Side-chain edits in a minibinder against a Bradyrhizobium Rap1a domain protein

The target, a Rap1a immunity protein domain-containing protein from Bradyrhizobium, possibly shown as just one domain: MARRLIAAVGMLVCLTSASSEAGFYTGNTILPYCNGNISHVYGYVAGVVDKAMADADFTGATYIRLFKEMKDHESFVTGIGKLQDQILKYCLPENVVLSQVGDVFCKYLRDKPEVRQNSADVLLHESLVAAFPCKK

The starting design, a 63-residue minibinder: MKKVLTPNELEEEARRLAKQKEALGDNPSPEDKAEFEEALDEFIETFPASLRQHLAGNGLSPQ

Backbone model:
């Protein structure tokens, strides 16, 4: 009895949660900061990039440690390529600084009003893929 | 100095390590085993560090 009630409530909560967009910001809610408080945009960008670096550290190190136990060496090479493709949607040159990344993002938002309803993290990644594609 | 590899260089290093491990066979000499484990330990540090560099560049400090 109690288990079925808990499961039913959980399904209901998941359905209601699916109606909202991911993340705190959209292009529409971050864009005013581009015009009047650019430091907020730089902080947002830094936070998103920090998370991406943490994810790269965890997944990269974990996968390579598993290689000691792997017998299929071709799978290791293939897996490295897939991890890179998943993690590296863009590649910053060494000389690019945080404010430049923020400026690229703000330019993208100004140039593409038709997508501003999308989440800010998605728009940030789109802007960086366009500006700083990885060499394959 | 940091060793930062491009995506292509990282894949090439992965292929080199795979070939090196395959060449060890079932009963490697202690020297060959140690050499491989040292190279792998270096890659465990180099791969994530290179990904971080590509994601963040050199200058994401607040300065």
């Amino acid at each position: 009895m109690a288990r079925r009630l808990i499961a039913a409530v959980g399904m209901l909560v998941c359905l209601t949660s699916a109606s909202s967009e991911a993340g705190f910001y959209t292009g529409n809610t971050i864009l005013p900061y581009c015009n009047g408080n650019i430091s907020h945009v730089y902080g947002y960008v830094a936070g998103v990039v920090d998370k991406a670096m943490a994810d790269a550290d965890f997944t990269g190190a974990t996968y390579i440690r598993l290689f000691k136990e792997m017998k299929d060496h071709e799978s290791f090479v293939t897996g490295i390529g897939k991890l890179q493709d998943q993690i590296l949607k863009y590649c910053l040159p060494e000389n690019v600084v945080l404010s430049q990344v923020g400026d690229v993002f703000c330019k993208y938002l100004r140039d593409k009003p038709e997508v501003r309803q999308n989440s800010a993290d998605v728009l940030l990644h789109e802007s960086l893929v366009a500006a700083f594609p990885c060499k394959k | 100095m940091k060793k930062v590899l491009t995506p292509n260089e990282l894949e090439e290093e992965a292929r080199r390590l795979a070939k090196q491990k395959e060449a060890l066979g079932d009963n490697p000499s202690p020297e060959d085993k140690a050499e491989f484990e040292e190279a792998l330990d270096e890659f465990i540090e180099t791969f994530p560090a290179s990904l971080r560099q590509h994601l963040a560049g050199n200058g994401l400090s607040p300065q």

The site comprised helical target residues between V49 and V101, along with loop residues such as M70, L88, Y90 and L92. Binder helix 1 lay along target H73 to Q84. Helix 2 ran from target K68 past I64 and D57 to L88, and the following binder loop reached target V49 and L98. All structures and binding effects described here were computed, not measured.

1. K33W and I44E, both in binder helix 2, together ranked better than the start and were kept. K33 had made no lasting contact, while W33 grazed target K68, which binder E37 now also met. I44 had rested on target I64; E44 lay against target A61 and R65, forming a salt bridge with the arginine. That charge pairing plausibly helped, though neither edit was isolated here.

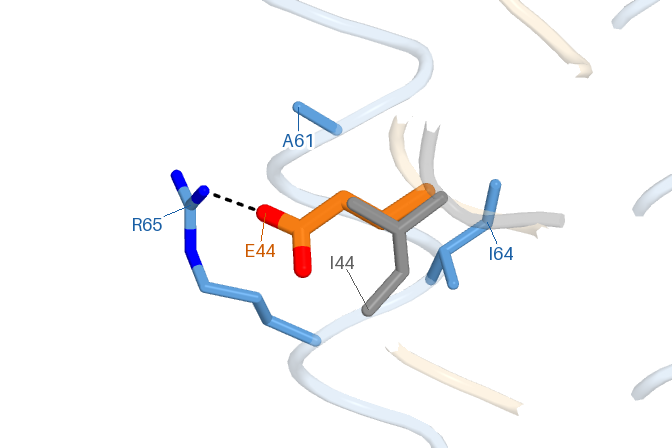
Binder edit I44E beside target A61, I64 and R65, with the old side chain gray, the new one orange and target residues blue. Here and below, any dashes link polar atoms that lie close in one sampled model; only those that persist from model to model count as bonds in the text.

2. With L40M in helix 2, predicted binding was weaker than for the best design so far. Leucine had touched target I64, F67 and K68, and methionine let go of I64. Although both are hydrophobic, the branched leucine probably filled this space more snugly.

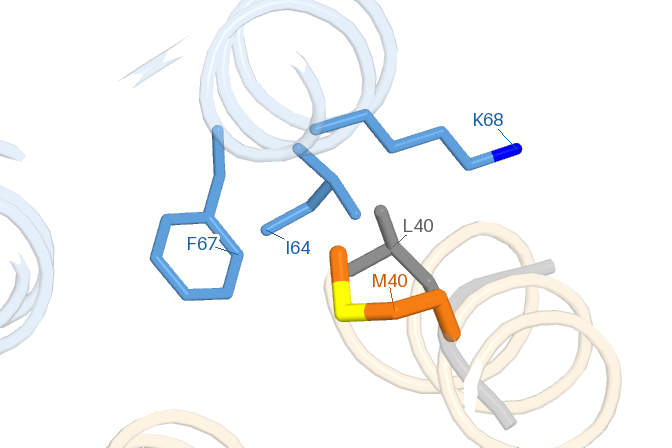
Binder edit L40M with target I64, F67 and K68.

3. R15E in helix 1 and F36L in helix 2 ranked far worse. Arginine had lain against target V77, which glutamate only skimmed, and leucine lost the ring's contact with target F67. Binder E37 and L40 also slipped from target K68 and I64, respectively. Either shorter side chain could have cost useful surface coverage.

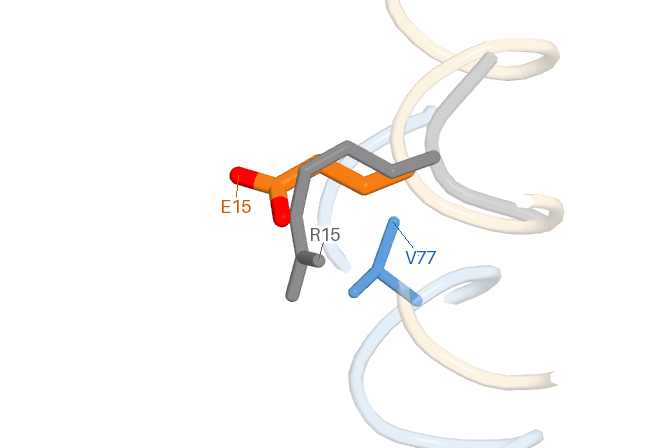
Binder edit R15E near target V77.

4. G59E and L60E, in the binder's final loop, were predicted to diminish binding greatly. Position 59 had no stable contact before or after. L60 had nestled among target V49, L92, V97, L98 and V101, and glutamate abandoned them all. Charge suits such a hydrophobic patch poorly, though losing glycine's flexibility may also have mattered.

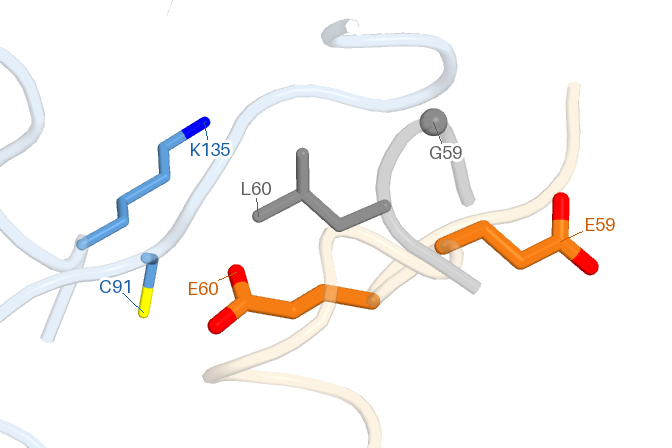
Binder edits L60E and G59E, with the old binder laid onto the new pose and target C91 and K135 drawn.

5. The helix 2 pair F47Y and R52Y was computed to be strongly unfavorable. Tyrosine 47 kept the phenylalanine's contacts with target G60, I64 and I80 but lost L83 and Q84. Tyrosine 52 still touched target M53 but gave up arginine's salt bridge to D57. A hydroxyl in nonpolar surroundings and a lost charge pair were both plausible costs.

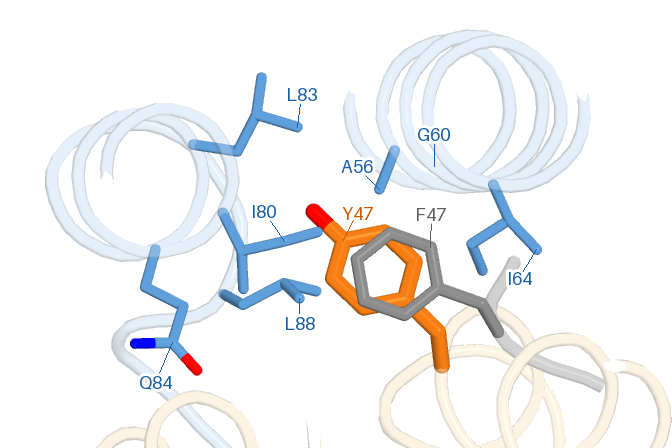
Binder edit F47Y among target A56, G60, I64, I80, L83, Q84 and L88.

6. L55F, late in helix 2, was expected to hurt. The ring stayed on target A52, M53 and Y90 but traded L88 for I87, and the backbone hydrogen bond moved from target Y90 to L92. Nearby, binder L51 lost its contact with target A56, suggesting that the added bulk disturbed the local fit.

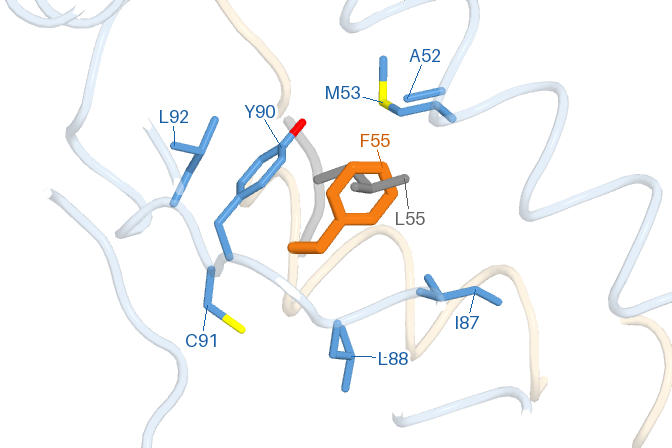
Binder edit L55F with target A52, M53, I87, L88 and Y90 to L92.

7. L51V in helix 2 ranked worse. Leucine had spanned target A56, I87 and L88, whereas valine fell short of I87. This hydrophobic position seemed to need more reach.

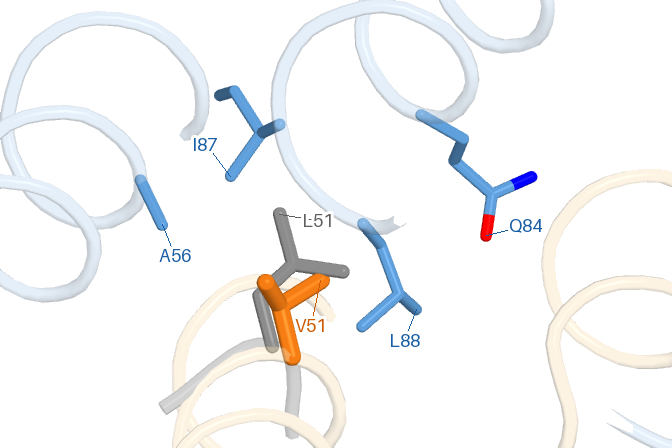
Binder edit L51V near target A56, Q84, I87 and L88.

8. P48I in helix 2 was predicted to boost binding and joined the best design so far. Both residues leaned on target D57. Elsewhere, binder F43 gained target I80, while binder K21 lost hydrogen bonds to the backbone of target F67 and K68. These contacts gave no clear explanation; replacing proline, which lacks a backbone NH, may have steadied the helix.

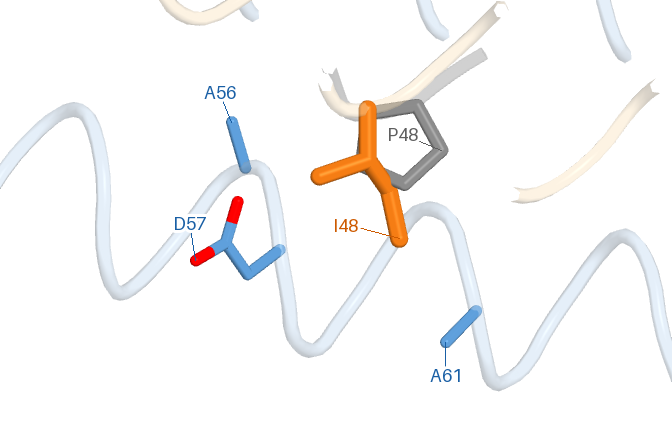
Binder edit P48I beside target A56, D57 and A61.

9. For F47R in helix 2, predicted binding was much weaker. Arginine kept target G60 and hydrogen-bonded to the backbone of A56, but surrendered the ring's contacts with I64, I80, L83 and Q84. Binder E44 also lost its salt bridge. The new hydrogen bond apparently could not repay the lost hydrophobic packing.

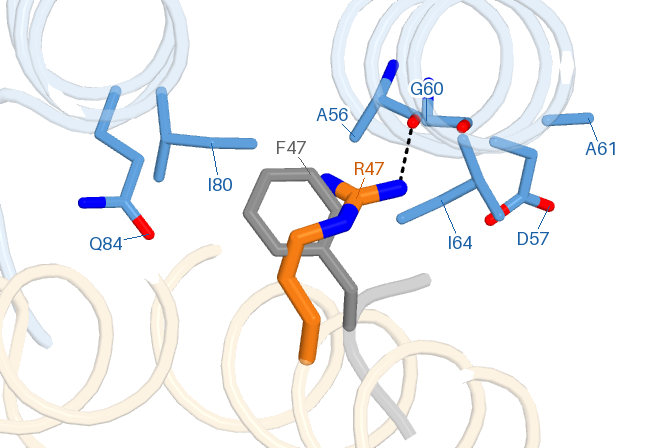
Binder edit F47R with target A56, D57, G60, A61, I64, I80 and Q84.

10. L17V in helix 1 left the ranking about the same and was not adopted. Either side chain merely brushed target F67, so this peripheral position probably had little to lose.

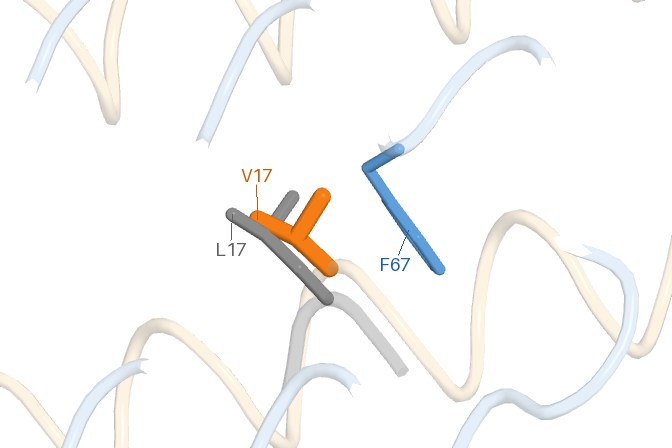
Binder edit L17V near target F67.

11. W33N in helix 2 was expected to hurt considerably. Tryptophan had by now settled against target K68, while asparagine found no lasting partner. Binder K21 also lost its contact with target K68 and its hydrogen bonds to M70 and H73. A broad ring can cover lysine's hydrocarbon stem and may have supported this whole corner.

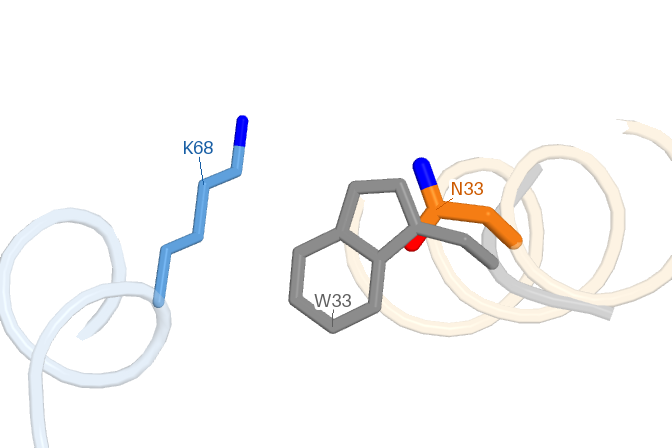
Binder edit W33N beside target K68.

12. E11Q and E22Y, both in helix 1, ranked far worse. The glutamates had touched target G81 and H73, respectively. The variant could not be placed reliably on the target, so its contacts offered no explanation.

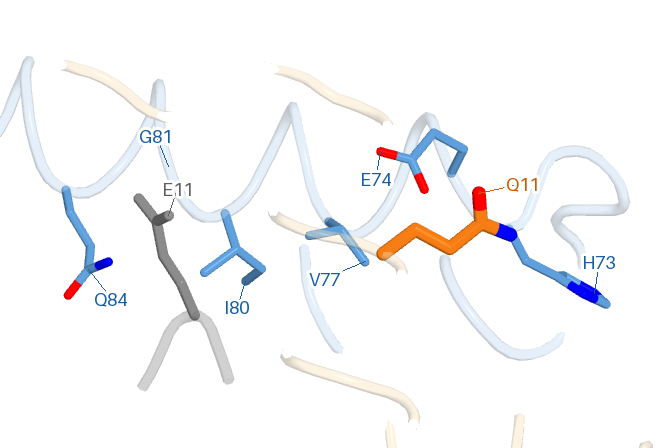
Binder edit E11Q, with the variant laid onto the earlier design's pose and target H73, E74, V77, I80, G81 and Q84 drawn.

13. L51M and H54A in helix 2 were computed to be favorable, and both were carried forward. Methionine kept target I87 and L88 while exchanging A56 for Q84, and binder F47 gained target I87. Alanine preserved histidine's contacts with target L88 and C91 and its backbone hydrogen bond to L92, suggesting the ring was dispensable. Longer reach at 51, less bulk at 54, or both could have helped.

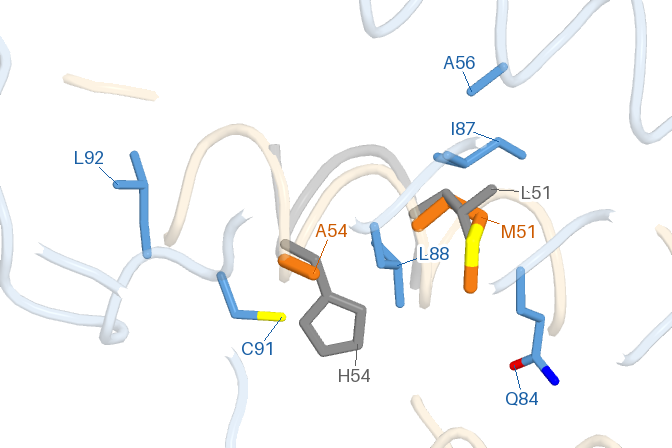
Binder edits H54A and L51M with target A56, Q84, I87, L88, C91 and L92.

14. A14M in helix 1 and Q53H in helix 2 were predicted to diminish binding sharply. Methionine added target F67 to alanine's contacts with F76, V77 and I80, and histidine hydrogen-bonded to target E94, which glutamine had only grazed. However, binder F43 lost target F76. Crowding by methionine was one possible cause, a reminder that added contacts need not mean a better fit.

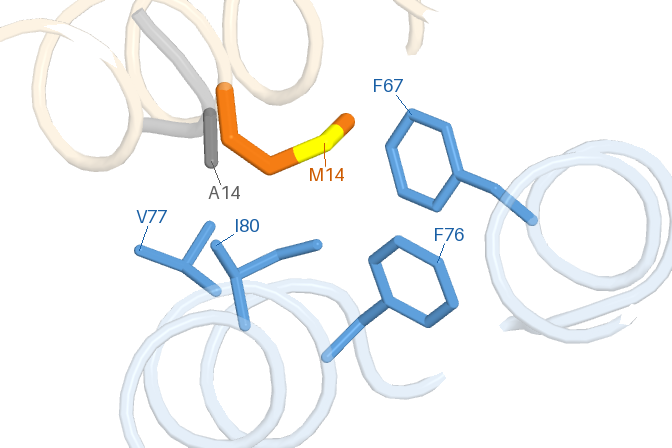
Binder edit A14M among target F67, F76, V77 and I80.

15. Combining L40I and A54I in helix 2 gave weaker predicted binding. Like methionine earlier, isoleucine at 40 lost target I64. At 54 it found no partners beyond alanine's, and neighboring binder L55 lost target A52. Either edit could have spoiled the packing.

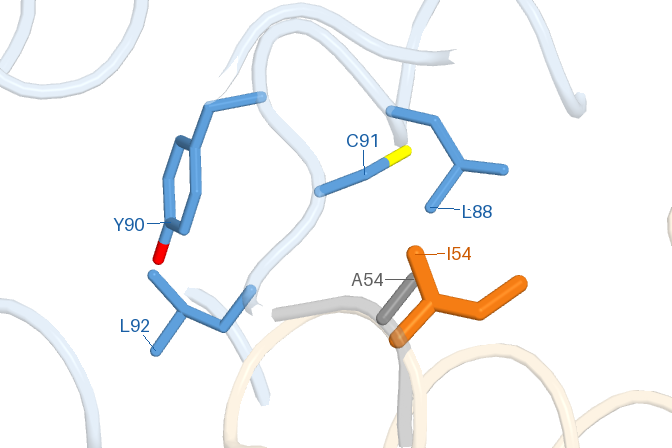
Binder edit A54I near target L88, Y90, C91 and L92.

16. W33R in helix 2 ranked worse. Arginine left target K68 and only skimmed E69, while binder E37 lost its salt bridge to target K68. Together with the asparagine variant, this suggested that tryptophan's broad face suited the spot better than a polar or charged side chain.

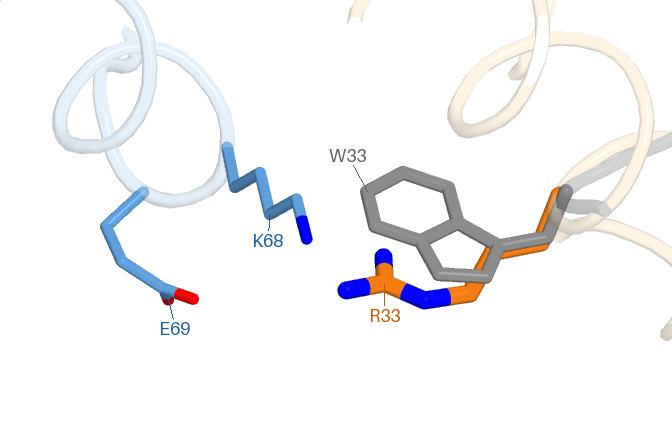
Binder edit W33R with target K68 and E69.

17. E22D in helix 1 with F36L in helix 2 was computed to be unfavorable. Aspartate stayed against target H73 and gained a hydrogen bond to it, but binder K21 lost its own. Leucine scarcely reached target F67, where phenylalanine had rested. Both variants containing F36L fared poorly, pointing to the aromatic contact, though that edit was never tested alone.

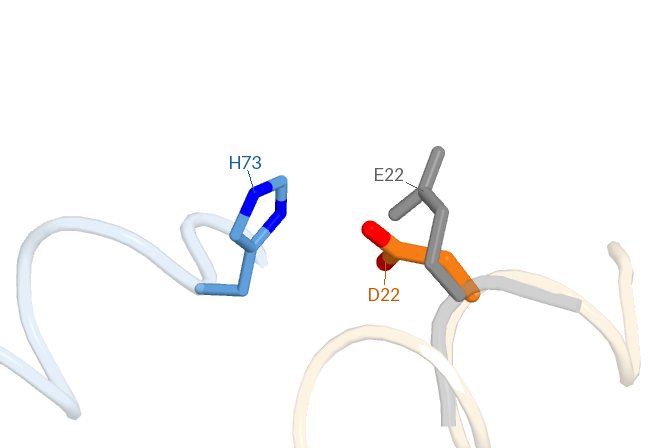
Binder edit E22D beside target H73.

The best design overall came from variant 13 and carried K33W, I44E, P48I, L51M and H54A. It ranked far better than the start, with a confidently predicted interface.

Its sequence: MKKVLTPNELEEEARRLAKQKEALGDNPSPEDWAEFEEALDEFEETFIASMRQALAGNGLSPQ

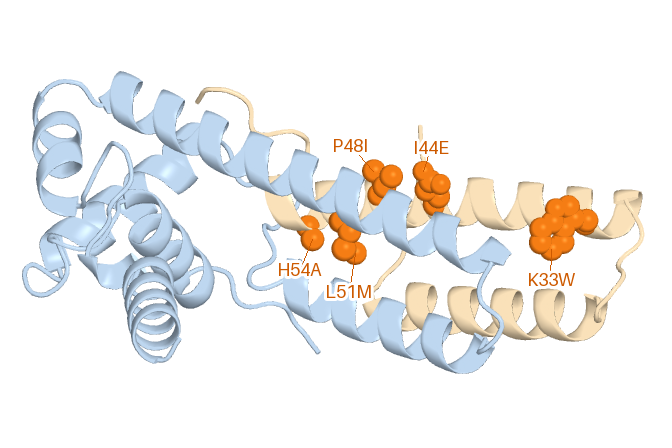
The final complex, with the target pale blue, the binder pale orange and side chains that differ from the start as orange spheres.

The predictions favored a well-fitted hydrophobic core: binder F43 and F47 over target I64 and I80, leucine at 40 reaching target I64, a long nonpolar residue at 51 against target I87 and L88, and leucine at 55 beside target M53 and Y90. Tryptophan at 33 was preferred against target K68, and isoleucine over proline at 48. Evidence from paired edits, less certain, supported F36 on target F67, L60 on the patch around target L98, and small residues at 14 and 54. Around this core, binder E37, E44 and R52 paired with the opposite charges of target K68, R65 and D57.

The predictions argued against charge at hydrophobic positions, especially 47 and probably 60, against shortening 51 or enlarging 55, and against trading close packing for an extra hydrogen bond.